Engineer: How does a binder grip a surface where leucine and methionine lie among charged glutamates? That is the problem on this archaeal prefoldin subunit beta, at a site formed by helices and a neighbouring strand.

The target sequence: MVEPPRNPEKLQSQLDDFQNLQRQAQILAMQRQQIELQLEELKMAQEELAKASGKVYKATGNLLIETTPAAAKKELTERIETMGVRAASLGKQEEKVKARGEELRQELERQVGKPEA

The starting nanobody: QVQLVESGGGLVQAGGSLRLACIASGRVDNINSVAWFRQAPGKEREFVAAIFLQIMLLYYGESVKGRFTISRDNAKNTVYLQMNRLKPEDTAVYFCAARALRRDSSGKLQTYIFWGQGTQVTVSS

Computed backbone of the complex, before any changes:
């Protein structure tokens, strides 16, 4: 009598879930990294504008909007704060998805044993 | 690393136009912002214009408002400063500066700044 396989339907579902978690983690990491780049550019803008004297003008489409380095710094600070919250949220989601993936990876190893080396 | 070369400077009569280019070479995929500054003899360096490439912000100094335009050619790793209605007061050495964002070995973003050598712009009356 041929020995029955382990529960192959459950195993396949767990493999699919693991692959989905890996894709989710990659997407979250890419989104977080993009926001981190934009945060550093906002900080660069604050630093560069601090070197300006007098008034500066922000280009918005075809308009030049008069501002000051102080007002521009305040606007950029508010954007940095908002994007910082989003980056932290994505980081927490990323860590949560990675933790679930690691749990599932360990469970899969217990069910099928170590890969053949 | 990143090397910046300014070009397009020269002698022009008041009211004329010049287009400066800041051409980046080397490891250019990490450049996130470019700014133009100028320095006339005996004066401090003055902010002229900046472009922040990822957040799409452009700023101009008061003395050049409405006369100068900063732009980027995505295909050539080049940032331009179009200078119109030039005045003798615009006479200066013009410098571009680029900032690059790079991850170090721990994965943290670090900022590096690179300067060009400058190009002379002389506006005669």

Analyst: It has to cover the greasy side chains while leaving the carboxylates a polar partner or access to water. All the structures and binding outcomes we discuss are computed, and none comes from an experiment. Numbering runs sequentially along each chain, with no antibody scheme.

Engineer: With the starting nanobody as the baseline, what does leucine 101 to valine do in CDR3?

Analyst: It is predicted to be severely damaging. The binder's Leu101 rests against the target's helical Leu37, Glu40 and Met44, and the variant has no reliable pose. Valine is also hydrophobic, but probably too short to span that patch.

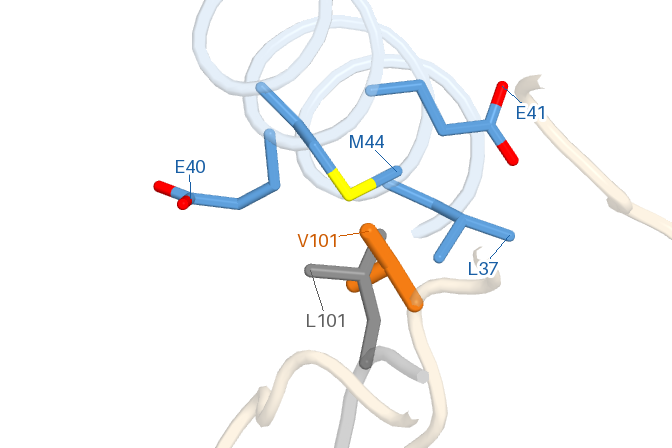
Leucine 101 to valine, with the old side chain gray, the new one orange, and target Leu37, Glu40, Glu41 and Met44 blue. Throughout, dashed lines are the polar contacts of just the one model drawn; some don't hold up in repeat predictions, and the text doesn't count them.

Engineer: What about isoleucine 55 to phenylalanine and tyrosine 59 to lysine in CDR2, with isoleucine 113 to glycine in CDR3?

Analyst: Together they are predicted to be highly damaging. In the baseline, Ile55 lies against target Gln38, Glu41 and Leu42, Tyr59 meets target Leu49 and Lys58, and Ile113 makes no lasting contact. The variant cannot be placed with confidence. Crowding at 55 or repulsion from Lys58 could contribute, but no mutation is isolated.

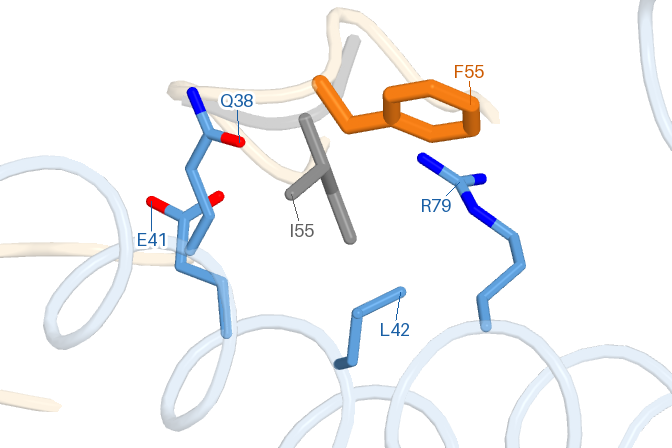
Isoleucine 55 to phenylalanine, overlaid on the baseline pose near target Gln38, Glu41, Leu42 and Arg79.

Engineer: How does arginine 99 to phenylalanine fare in CDR3?

Analyst: The prediction is that it is very damaging, with no dependable pose. Arg99 covers the target's Met44 and forms salt bridges with its Glu47 and Glu48. Losing those bridges may outweigh any relief from the like charge of nearby target Lys51.

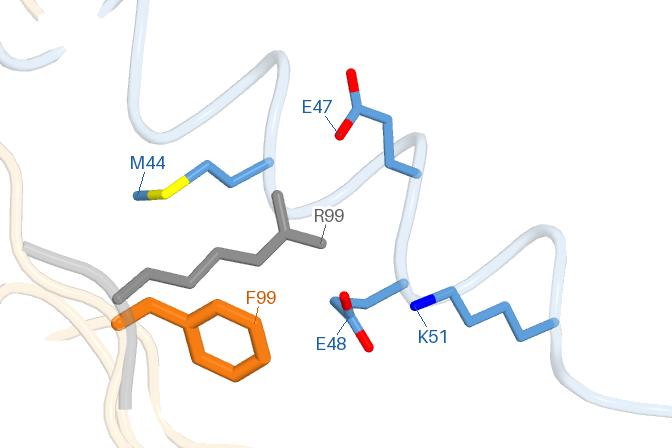
Arginine 99 to phenylalanine beside target Met44, Glu47, Glu48 and Lys51.

Engineer: And tyrosine 59 to serine, arginine 99 to asparagine and leucine 101 to tryptophan together?

Analyst: That round is predicted to be severely damaging. It shrinks the side chain on target Leu49, removes the charge facing Glu47 and Glu48, and adds bulk by Met44. No convincing complex emerges, so the blame cannot be divided.

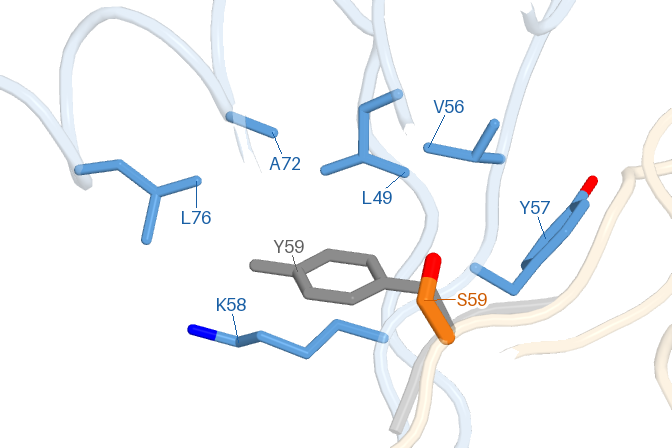
Tyrosine 59 to serine, overlaid on the baseline pose near target Leu49, Val56, Tyr57 and Lys58.

Engineer: What follows from glutamine 54 to lysine in CDR2?

Analyst: A strongly damaging effect is predicted. Gln54 hydrogen-bonds to target Gln34 and lies against Glu41, with a backbone hydrogen bond there too. Lysine might seem suited to an acidic neighbour, yet the pose becomes uncertain. Perhaps it cannot reproduce the amide's hydrogen-bonding geometry.

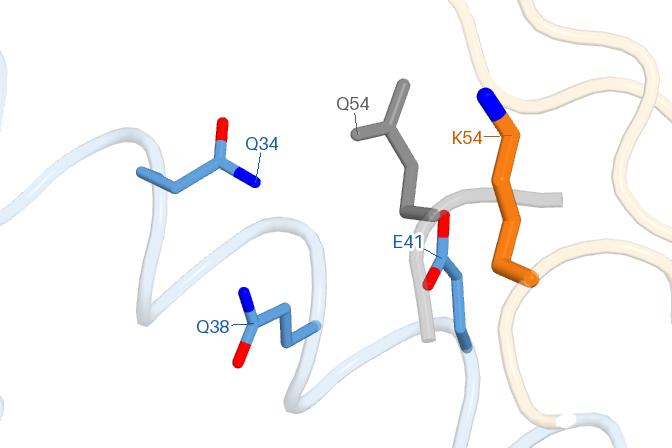
Glutamine 54 to lysine beside target Gln34, Gln38 and Glu41.

Engineer: Suppose the only mutation is tyrosine 59 to asparagine?

Analyst: It is predicted to be highly damaging, leaving no trustworthy pose. A short amide probably cannot replace the broad ring against target Leu49 and Lys58. Losing this tyrosine may therefore have hurt the earlier combinations too.

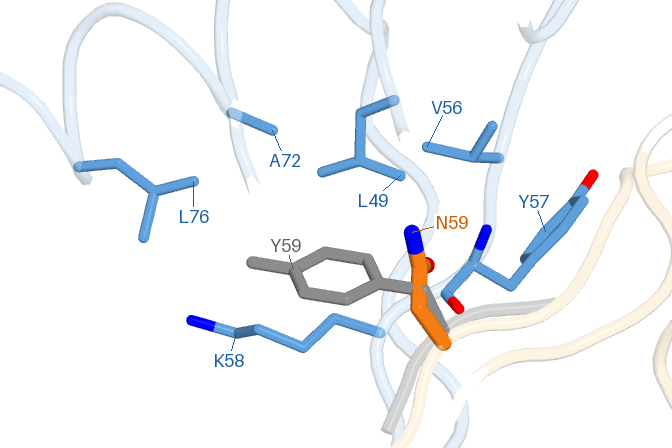
Tyrosine 59 to asparagine, overlaid on the baseline pose near target Leu49, Lys58, Ala72 and Leu76.

Engineer: In CDR1, what does asparagine 32 to phenylalanine do?

Analyst: This mutation is predicted to be very damaging. Asn32 sits against target Glu41 and hydrogen-bonds to it. Phenylalanine is bulkier and offers the carboxylate no donor, which may explain why the binder has no clear placement.

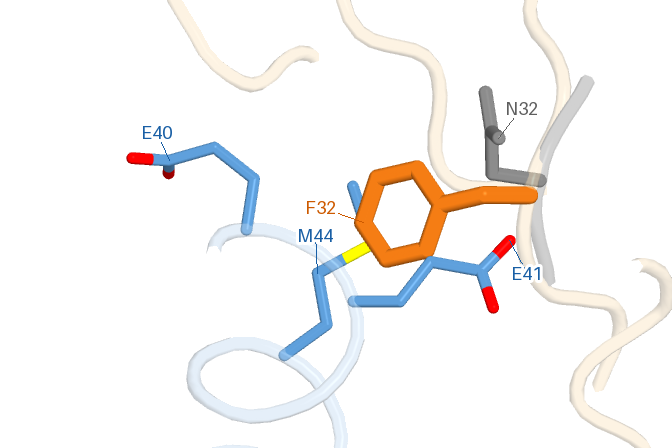
Asparagine 32 to phenylalanine, overlaid on the baseline pose near target Glu40, Glu41 and Met44.

Engineer: What of phenylalanine 52 to tyrosine in CDR2, with tyrosine 59 to arginine and arginine 99 to serine?

Analyst: The set is predicted to be severely damaging, and its pose is unresolved. Phe52 lies across target Met44, Ala45 and Glu48, where a hydroxyl might be awkward to bury. But positions 59 and 99 are already sensitive individually, so this says little about 52.

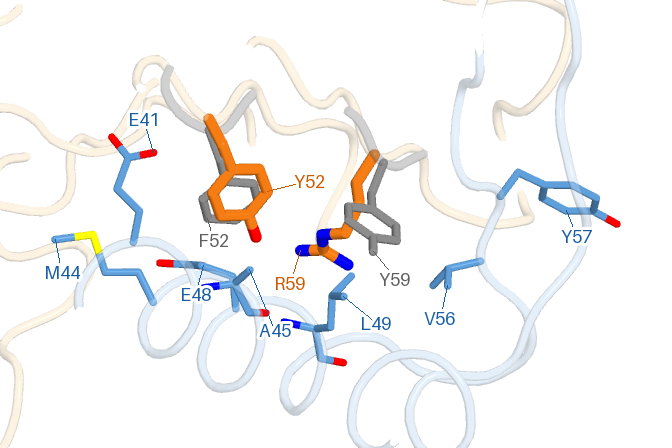
Tyrosine 59 to arginine and phenylalanine 52 to tyrosine, overlaid on the baseline pose near target Met44, Ala45, Glu48 and Leu49.

Engineer: And serine 33 to threonine in CDR1, with leucine 101 to asparagine and threonine 111 to serine in CDR3?

Analyst: They are predicted to be strongly damaging, again without a reliable pose. Ser33 only grazes target Glu41 and Met44, whereas Leu101 and Thr111 both press on Met44. Reduced hydrophobic cover there is a plausible cause, though the mutations are not separated.

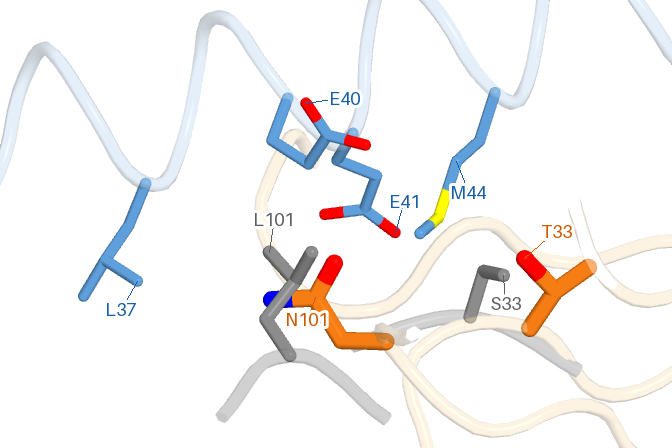
Leucine 101 to asparagine and serine 33 to threonine beside target Leu37, Glu40, Glu41 and Met44.

Engineer: How does leucine 58 to phenylalanine fare in CDR2?

Analyst: It is predicted to be advantageous and joins the baseline. Both residues form a backbone-to-backbone hydrogen bond with Ala59 on the target's strand. Leucine's packing against Ala59 disappears and the ring gains no steady partner, so the contacts do not explain the improvement.

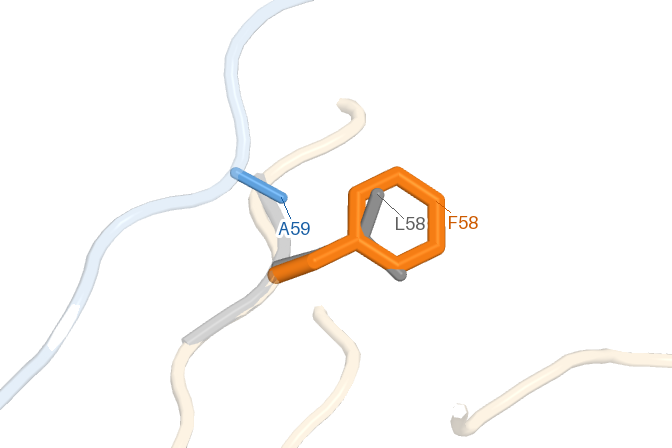
Leucine 58 to phenylalanine beside target Ala59.

Engineer: On that baseline, what about asparagine 32 to leucine?

Analyst: Leucine is predicted to be highly damaging, with no credible pose. Asn32 now touches target Met44 as well as hydrogen-bonding to Glu41. Since leucine is much nearer asparagine's size than phenylalanine is, the missing polar amide is the likelier shared problem.

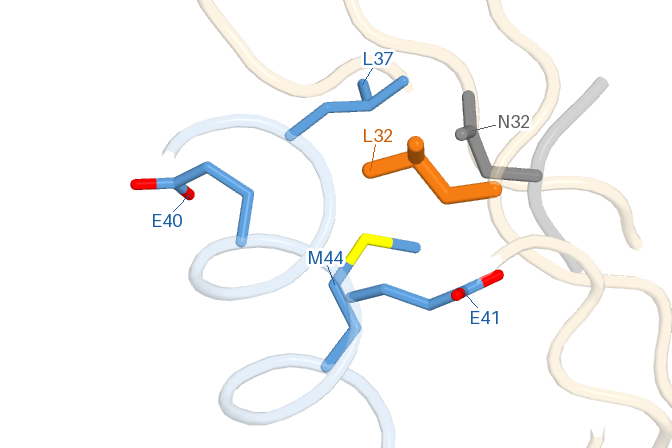
Asparagine 32 to leucine beside target Leu37, Glu40, Glu41 and Met44.

Engineer: Within CDR2, what comes of isoleucine 55 to methionine, methionine 56 to glutamine and leucine 57 to tryptophan?

Analyst: The combination is predicted to be severely damaging. Ile55 nestles against target Gln38, Glu41 and Leu42, Met56 has no consistent contact, and Leu57 merely brushes target Leu42, Lys58, Leu76 and Arg79. The variant's placement is too uncertain to suggest a culprit.

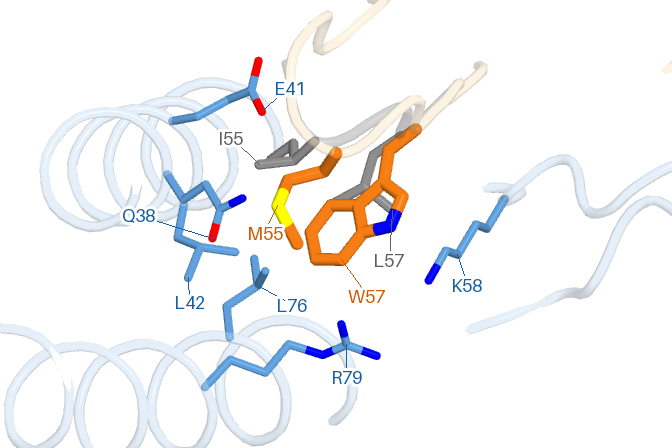
Isoleucine 55 to methionine and leucine 57 to tryptophan beside target Gln38, Glu41, Leu42, Lys58 and Leu76.

Engineer: And isoleucine 55 to methionine alone?

Analyst: That too is predicted to be severely damaging, with no settled pose. Isoleucine's compact, branched shape may fit the helix around target Leu42 better than flexible methionine or the earlier phenylalanine. This mutation could account for the previous round by itself.

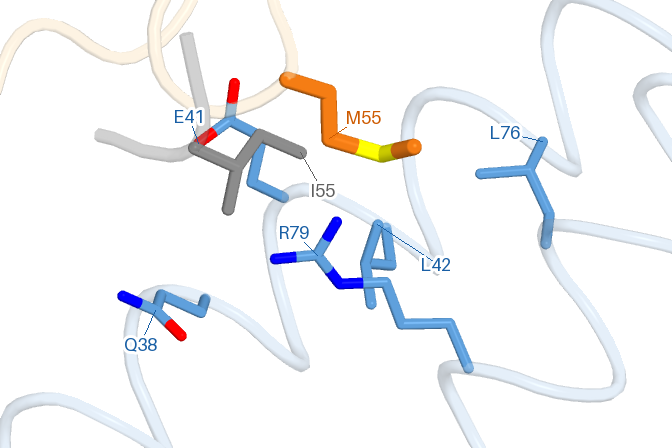
Isoleucine 55 to methionine beside target Gln38, Glu41 and Leu42.

Engineer: What does serine 33 to arginine do?

Analyst: It is predicted to be very damaging. Serine skims target Met44, while arginine lies against Glu48 and forms a salt bridge. The pose shifts, bringing binder Ile55 onto target Arg79 and binder Met56 into a backbone hydrogen bond with Ala59. However, binder Asn32 loses its Glu41 hydrogen bond and Met44 contact, and binder Ala35 leaves Glu48. Those losses may outweigh the gains.

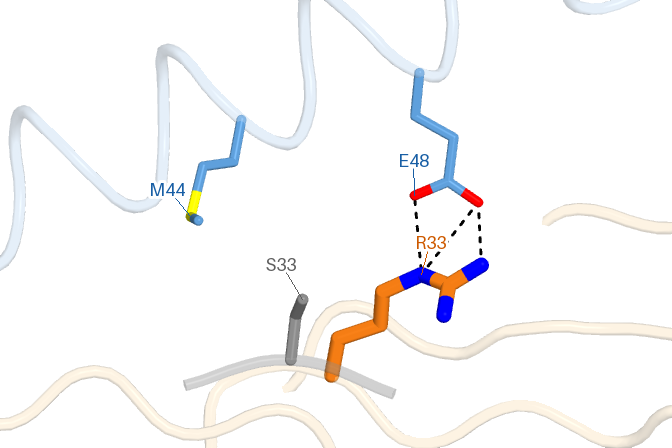
Serine 33 to arginine beside target Met44 and Glu48.

Engineer: How about serine 106 to arginine in CDR3?

Analyst: It is predicted to be tolerated, with essentially no change, so the baseline stays. Neither side chain engages the target consistently, which probably explains the indifference.

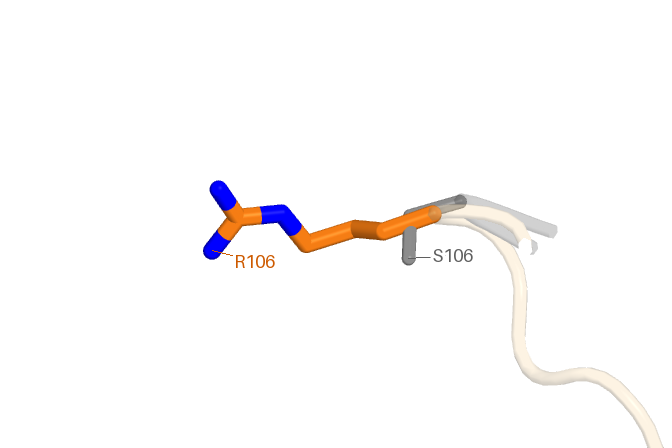
Serine 106 to arginine, with no target residue close enough to show.

Engineer: What happens with serine 33 to arginine, leucine 57 to tryptophan and serine 106 to arginine together?

Analyst: This round is predicted to be advantageous, and all three mutations enter the baseline. Where Leu57 made only glancing contact, Trp57 spreads over target Leu49, Lys58, Ala72, Glu75 and Leu76. Arg33 again pairs with Glu48, and Arg106 still has no steady partner.

The pose shifts, adding backbone hydrogen bonds from binder Met56 and Phe58 to target Ala59 and Tyr57 respectively, and bringing Phe52 onto Leu49. Binder Ala35 and Phe37 leave Glu48, and Asn32 leaves Met44 but keeps its Glu41 hydrogen bond. The broad indole plausibly supports a pose that suits Arg33, though tryptophan is never tried alone and cannot take sole credit.

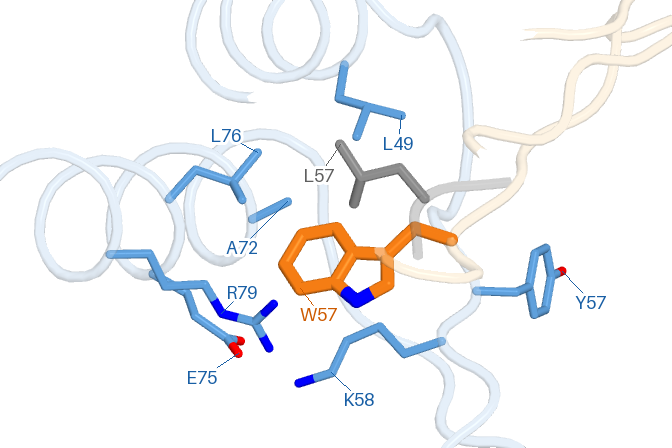
Leucine 57 to tryptophan, with the old binder overlaid on the new pose near target Leu49, Lys58, Ala72, Glu75 and Leu76.

Engineer: And glutamine 54 to asparagine, tyrosine 59 to phenylalanine and arginine 99 to serine?

Analyst: Together they are predicted to be highly damaging. Position 54 trades packing on target Gln38 and Leu42 for packing and hydrogen bonds at Glu41. Phe59 stays against target Glu48 and Leu49 and exchanges Ala52 for Ala45 and Val56, but loses tyrosine's hydrogen bond to Glu48. Ser99 scarcely reaches Met44, which arginine covered.

Binder Asn32 and Arg33 gain contact with Met44, and Phe52 with Glu41, while Phe52 and Trp57 leave Leu49 and Arg33 stops packing against Glu48. A looser fit around Glu48 and Leu49 may be responsible, but no single mutation can be blamed.

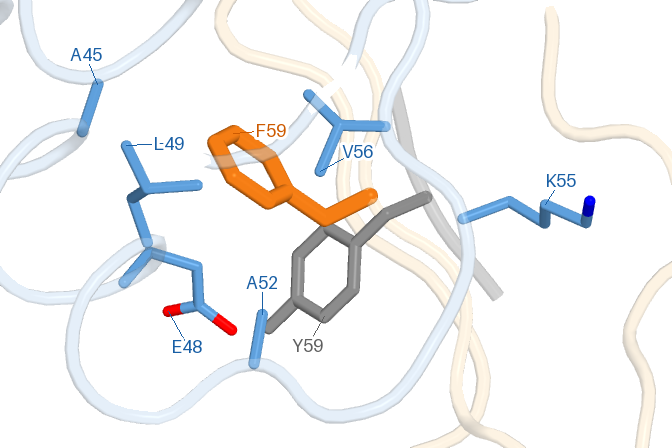
Tyrosine 59 to phenylalanine beside target Ala45, Glu48, Leu49, Ala52 and Val56.

Engineer: Which design comes out best overall?

Analyst: The one carrying Arg33, Trp57, Phe58 and Arg106. It is predicted to be far better than the start, with moderate confidence in its interface.

Its sequence: QVQLVESGGGLVQAGGSLRLACIASGRVDNINRVAWFRQAPGKEREFVAAIFLQIMWFYYGESVKGRFTISRDNAKNTVYLQMNRLKPEDTAVYFCAARALRRDSRGKLQTYIFWGQGTQVTVSS

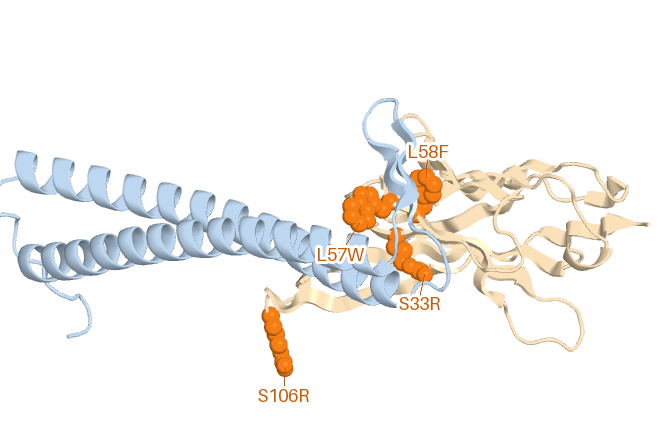
The whole final complex, with the target pale blue, the binder pale orange and side chains that differ from the start as orange spheres.

Engineer: So what does this target want from a binder?

Analyst: The predictions favor polar partners for its glutamates: an amide at binder position 32 for Glu41, and Tyr59 and Arg33 for Glu48, although Arg33 appears in an improved design only alongside Trp57 and Arg106. They favor aromatics in CDR2, with Phe52, Trp57 and Tyr59 around target Leu49, Phe58 against target Tyr57 and Leu64, and backbone pairing along the strand. In CDR3, they favor the reach of Arg99 and Leu101 over target Met44. Binder Arg103 pairs with Glu36 and Leu109 covers Leu37, though neither is varied.

They argue against hydrophobic replacements at 32, lysine at 54, a small polar residue at 59, phenylalanine at 99 and a shorter side chain at 101. They also favor keeping isoleucine over methionine at 55, although it is not among the final pose's main contacts. A new salt bridge looks worthwhile only when the surrounding hydrogen bonds and packing can accommodate it.